Q: What is the target?

A: It is the PpiC domain of the foldase PrsA from Caldanaerobacter subterraneus subsp. tengcongensis. The binder is a 116-residue nanobody.

Q: Here is the target sequence: FEVMRARHILVADEKTAEDIYQRLMKGEDFAALAKEYSIDTATKDNGGDLGEFPHGVMVPEFEEAAFSLKLGEISKPVKTQYGYHIIKSEG

And the starting nanobody: QLQLVESGGGLVQAGGSMRLSCAASGSISGYDMGWHRQAPGKQRELVAAILGDYTIYDDSVKGRFTISRDNTKNTVYLQMNSLKVEDTAVYYCARIRVPLPRGDYWGQGTQVTVSS

Modelled complex:
């Protein structure tokens, strides 16, 4: 049974998500982009932080992407029922 | 702990309209909110969510259903137009916690039955 910590940025459309991903790859601050662009009101002002979670509790697409990341790695856009997520592993 | 009570369900003929209400026991202004439904023999599924100023709809209801909220009344609404028999389900209001598949602070649900 696995536990990890992650943060995310959620946006409504794929083009916005891809733009944010490219900006992150160029070194822009994840927390700043989350605050500016994320539509997830619960986490946007706290760096997108989701805290710790075990395997089996998140929507499948999100979970598969999150648990495949190495520490500090940022996912390409991930589509779920909520929109498009950019995920960063924190451990 | 936030408590949610759904109301407004009932029997309606196909093509008709119905408005569901979800009354919260406290402030919802800082929460993401949503509606789920569970049809007989099926899993509970997200119907609509309101995340700050953004609304999200399942493809099966897009264009027919509208989620809204009134933070001064601590109430979330689901306006359902052009109802179809396949919309028959128990409808539940919940606080949404993205990216969980289900919300928390579930109400008891309200039955919507669409007759042909």
């Amino acid at each position: 049974f696995e536990v990890m910590r992650a943060r995310h940025i959620l946006v409504a459309d794929e083009k916005t998500a891809e733009d944010i991903y490219q900006r992150l790859m160029k070194g822009e601050d994840f927390a700043a982009l989350a605050k500016e662009y994320s539509i997830d009101t619960a986490t946007k002002d706290n760096g997108g932080d989701l805290g710790e979670f075990p395997h089996g509790v998140m929507v499948p697409e999100f979970e598969e992407a999150a648990f495949s990341l190495k520490l500090g790695e940022i996912s390409k856009p991930v589509k779920t029922q909520y929109g498009y997520h950019i995920i960063k592993s924190e451990g | 702990q936030l408590q949610l009570v759904e109301s407004g369900g009932g029997l309606v003929q196909a093509g008709g309209s119905m408005r569901l209400s979800c009354a919260a026991s406290g402030s919802i202004s800082g929460y993401d909110m949503g509606w789920h439904r569970q049809a007989p023999g099926k899993q509970r599924e997200l119907v609509a969510a309101i995340l700050g100023d953004y609304t999200i709809y399942d493809d099966s209801v897009k264009g027919r259903f509208t989620i809204s909220r009134d933070n001064t009344k601590n109430t979330v609404y689901l306006q359902m137009n052009s109802l179809k028999v396949e919309d028959t389900a128990v409808y539940y209001c919940a606080r949404i916690r993205v990216p969980l598949p289900r919300g928390d602070y579930w109400g008891q649900g309200t039955q919507v039955t669409v007759s042909s």

Where do they meet, numbering each chain sequentially rather than by an antibody scheme?

A: The target's site includes strand residues H8, L10, L50, F53 and H85, helix residue F62, and loop residues A12, I39 to A42, G56 to V59, Q81 and Y82. All structures and outcomes here are computed predictions, not measurements.

Q: The first design is Y54F+P99I. In CDR2, Y54 touches target I39; in CDR3, P99 rests against target L50, M58 and F62 and shares a backbone hydrogen bond with V59. Stronger binder or weaker?

A: Weaker, by prediction, so the start remains the baseline. I99 keeps those contacts and F54 adds target A12, but the binder's framework L46 loses target Q81 and Y82. Proline's rigidity may help shape CDR3, though either swap could be responsible.

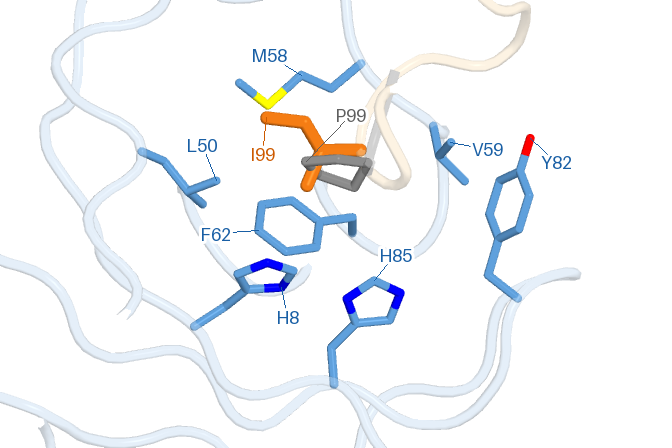
P99I, with the old side chain gray, the new one orange, and target residues including L50, M58 and F62 blue. In every panel, a dashed line is a polar contact in that particular model; the text goes by what most predictions agree on, which may be fewer bonds.

Q: In CDR1, G30 has no steady contact. In CDR3, L100 touches target V57 and M58, and its backbone hydrogen-bonds to Y82. Is binding worse after G30D+L100S?

A: No, it is predicted to be better, and this becomes the baseline. S100 keeps the bond to target Y82 and adds one to V57's backbone, while D30 grazes target T41 and A42. Binder P99 also gains target Y82 and H85. A small hydroxyl plausibly suits the exposed backbone of this target loop.

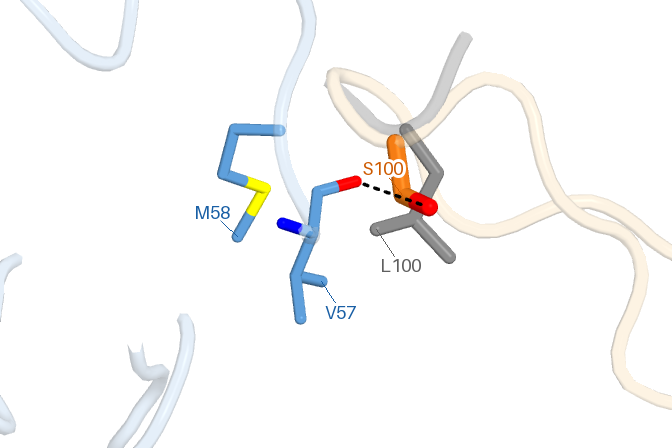
L100S beside target V57 and M58.

Q: In CDR1, Y31 brushes target T41, and in CDR3, V98 leans on target Y82. Does Y31D+V98L strengthen the hold?

A: No, predicted binding gets slightly weaker, so the baseline stays. Both positions keep their contacts and binder R97 bonds to target L50's backbone, but binder S100 and P101 lose target Y82 and M58, respectively. The larger leucine may nudge its loop neighbours, though its effect is not isolated.

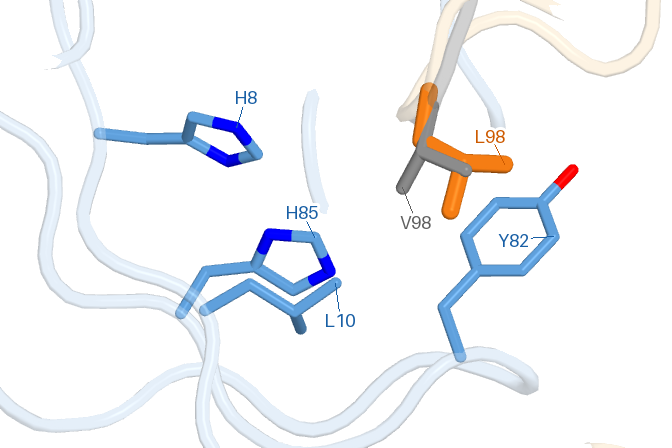
V98L among target H8, L10, Y82 and H85.

Q: In CDR2, L51 touches target I39, while binder P99 sits among target L50, M58, F62, Y82 and H85 and bonds to V59. How does L51W+P99I look?

A: Poor: modelled binding deteriorates sharply, and neither swap is kept. The binder cannot be placed reliably, so its new contacts are unknown. Tryptophan may be too bulky, the loop may need proline, or both.

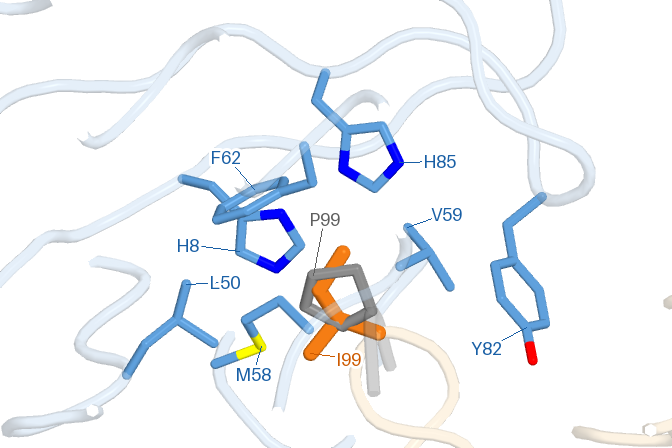
P99I with target residues including M58, F62, Y82 and H85.

Q: Binder D30 only grazes target T41 and A42. Verdict on reverting it with D30G?

A: Probably detrimental in the prediction, so D30 stays. The glycine backbone bonds to target T41, but binder D32 loses its bond to T41's backbone. Aspartate may help position CDR1 in this baseline, where glycine would allow more movement.

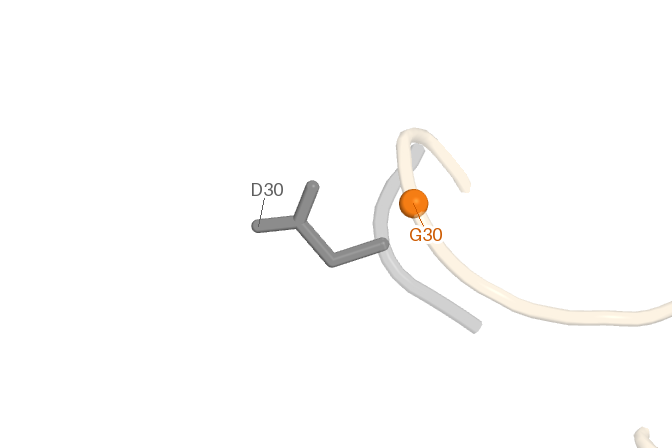
D30G, with no target residue near enough to draw.

Q: Binder L51 and V98 touch target I39 and Y82, respectively. Is L51Y+V98M stronger or weaker than the baseline?

A: Weaker, as modelled, and it is set aside. Y51 adds packing against target Y82 and a bond to its backbone, and M98 adds target L10 and D40. Yet binder P99 loses target Y82, binder P101 loses target M58, and binder D32 loses its bond to target T41's backbone. The larger side chains may make their contacts at the expense of the existing fit.

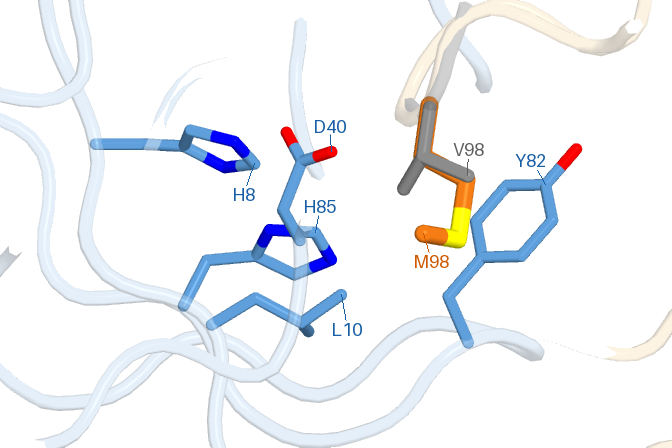
V98M near target residues including L10, D40 and Y82.

Q: In CDR3, R102 hydrogen-bonds to the backbone of target G56. Is the binder worse after R102S?

A: No, it is expected to bind better, and the swap joins the baseline. S102 has no steady contact, while binder V98 gains target D40. These contacts hardly explain the gain; perhaps pinning down a long, charged arginine costs more than its hydrogen bond returns.

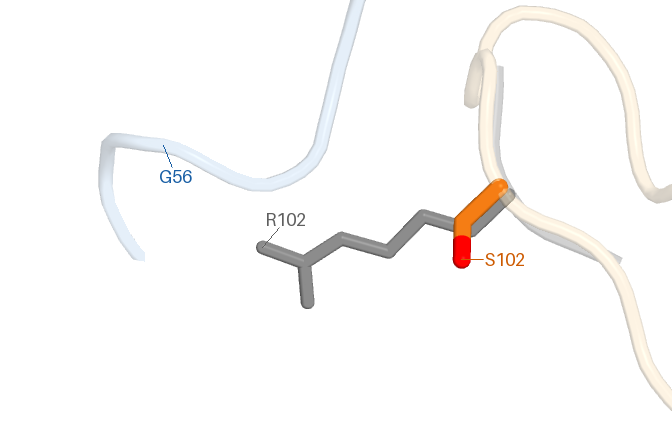
R102S beside target G56.

Q: Binder V98 now lies against target D40 and Y82. Does V98P strengthen binding?

A: No, computed binding stays roughly where it was, and the baseline keeps valine. P98 touches target L10 and Y82, and CDR1 gains contacts with target D40 and T41. However, binder L46 and P99 lose target Y82, and binder S100 loses its bond to target V57. Gains and losses seem to cancel.

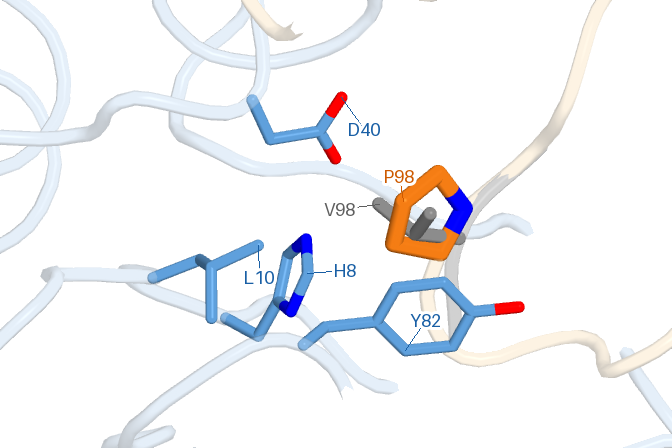
V98P among target H8, L10, D40 and Y82.

Q: How does I96L+V98P look? It replaces that same valine along with CDR3's I96, which currently has no steady contact.

A: Mildly promising: predicted binding improves slightly, and both swaps carry forward. P98 again meets target L10 and Y82, L96 just brushes that tyrosine, and binder L46 now keeps target Y82 and gains Q81. Comparison with V98P alone suggests that I96L supplies the small edge, perhaps by letting the framework settle against this target loop.

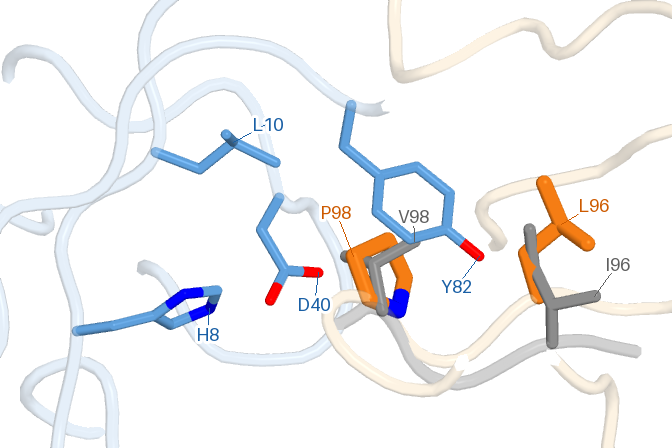
I96L+V98P with target H8, L10, D40 and Y82.

Q: In CDR3, P101 rests on target M58 and V59. Verdict on P101L?

A: Neutral by prediction, so proline stays. L101 keeps both contacts and adds packing and a backbone bond with target V57. Elsewhere, binder P98 loses target L10, and the backbones of binder D32 and S100 lose bonds to target T41 and Y82. Either nonpolar side chain seems to suit this greasy stretch.

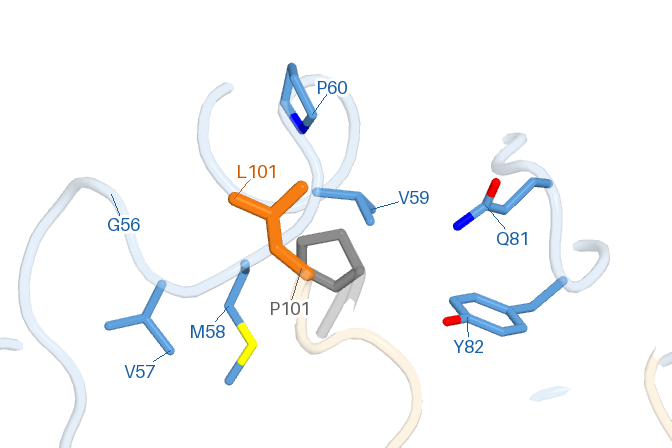
P101L with target residues including V57, M58 and V59.

Q: In CDR2, Y54 touches target A12 and I39, while its neighbour D53 and CDR3's G103 have no steady partners. Is D53G+Y54V+G103Y stronger or weaker?

A: Slightly stronger in the prediction, making it the baseline. V54 keeps target I39, Y103 reaches target V57, and G53 stays out of contact. Binder G52 gains a backbone bond with target I39, and binder L51 and R97 gain target Y82 and A42, respectively, although some backbone bonds to target T41 and Y82 disappear. Glycine may let CDR2 turn closer while tyrosine covers nonpolar surface, but no single swap can take the credit.

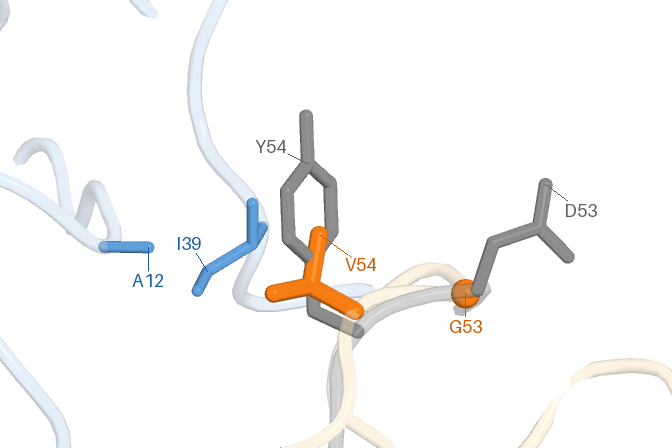
D53G+Y54V near target A12 and I39.

Q: Binder L51 now touches target I39 and Y82. Binder S100 lies against target V57 and M58, bonding to V57's backbone. Is binding worse after L51F+S100D?

A: Yes, slightly worse as modelled, so the baseline holds. F51 adds target L10, but binder G52 loses its bond with target I39. D100 keeps the packing without the hydrogen bond, plausibly because a carboxylate cannot donate one as serine does. Crowding by the new ring could also contribute.

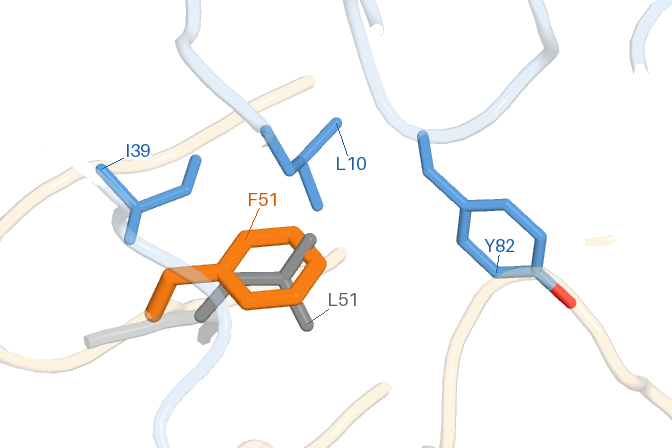
L51F among target L10, I39 and Y82.

Q: In CDR2, T55 has no steady contact, and binder S102 now skims target G56 and V57. Does T55A+S102D tighten the hold?

A: No, expected binding is about the same, and neither swap is kept. A55 and D102 behave like their predecessors, while binder V54 and P99 lose target I39 and H85, respectively. Both swapped positions may be peripheral enough to tolerate the change.

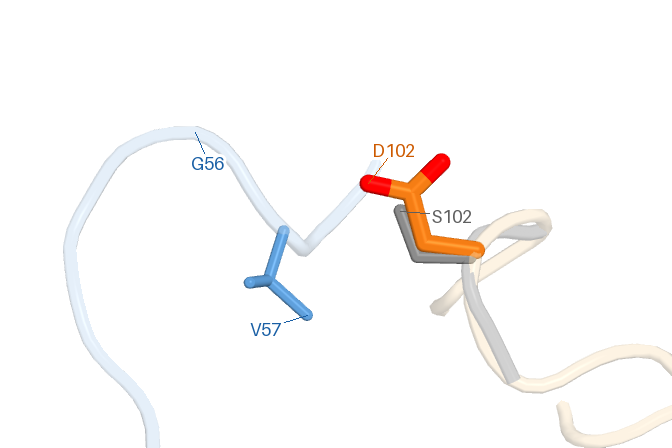
S102D beside target G56 and V57.

Q: Binder D30 grazes target T41, binder G52 bonds through its backbone to target I39 and T41, and binder V54 touches target I39. How does D30G+G52D+V54E look?

A: Poor: predicted binding falls steeply, and the design is dropped. There is no dependable arrangement to read contacts from. A side chain at binder position 52 may block the close backbone approach, and the new acids may be repelled near target D40, but these causes cannot be separated.

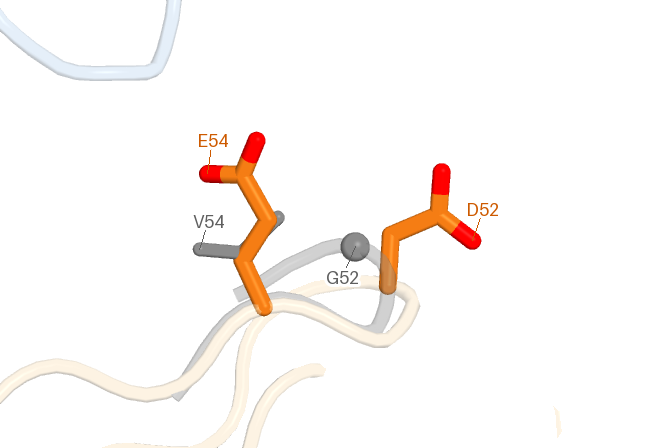
G52D+V54E with the old binder laid onto the new pose and no target residue near enough to draw.

Q: In CDR3, D104 makes no lasting contact with the target. Verdict on D104N?

A: Slightly beneficial, as computed, and it enters the baseline. N104 has no steady partner either, so contacts do not explain this. Removing a negative charge might suit the acidic target or alter the loop's preferred shape.

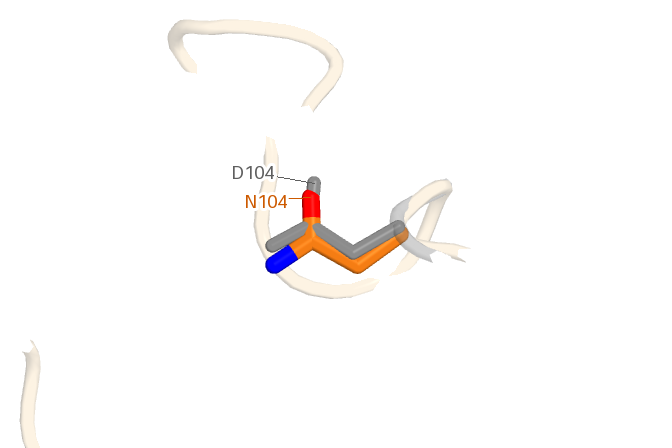
D104N, with no target residue within drawing distance.

Q: Binder D30 still grazes target T41, and binder T55 remains out of contact. Is D30G+T55A stronger or weaker?

A: Neither; it is predicted to bind equivalently, and the baseline stands. G30 also brushes target T41, A55 has no steady partner, and binder V54 loses target I39. Given the earlier probable loss with D30G, any benefit of aspartate here seems to depend on the surrounding sequence.

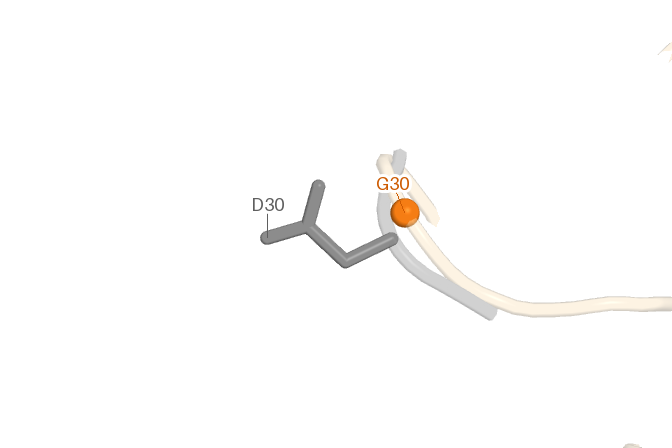
D30G, with no target residue close enough to appear.

Q: Which design is best overall?

A: The one carrying G30D+D53G+Y54V+I96L+V98P+L100S+R102S+G103Y+D104N. It is predicted to bind far better than the start, with a confidently modelled interface.

Its sequence is: QLQLVESGGGLVQAGGSMRLSCAASGSISDYDMGWHRQAPGKQRELVAAILGGVTIYDDSVKGRFTISRDNTKNTVYLQMNSLKVEDTAVYYCARLRPPSPSYNYWGQGTQVTVSS

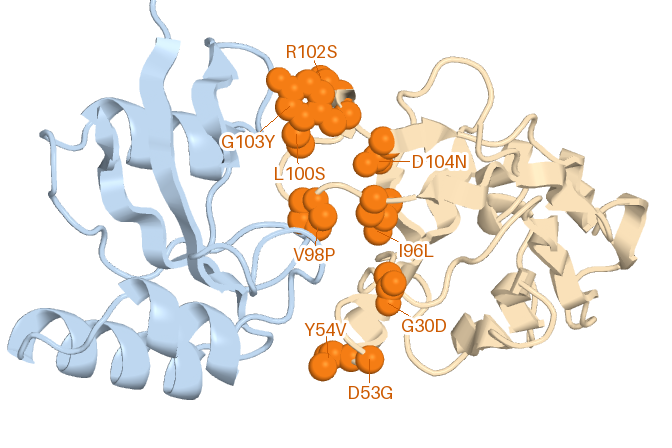
The whole final complex, with the target pale blue, the binder pale orange, and side chains that differ from the start as orange spheres.

Q: What does this target want from a binder?

A: The predictions favor a compact, proline-rich CDR3 tip. Binder P99 is central, sitting among target L50, M58, F62, Y82 and H85 and pairing with V59's backbone. Beside it, P98 covers target L10 and Y82, helping in company with binder L96. A small hydrogen-bond donor suits binder position 100, a nonpolar residue suits 101, and serine is preferred to arginine at 102. Binder Y103 covers target V57, and neutral asparagine has a slight edge at binder position 104.

Around that core, the favored design holds target Q81 and Y82 with framework L46, target I39 with binder L51 and V54, and target T41 with binder D32, while binder G52 bonds through its backbone to target I39 and T41.

The predictions lean against aromatics at binder position 51, longer side chains at 98, isoleucine at 99, and acids at 52, 54 or 100. Each of those warnings comes from combined swaps, so individual blame is uncertain. Extra contacts from a larger residue often come with losses elsewhere, so the predictions favor preserving the fit of the whole interface.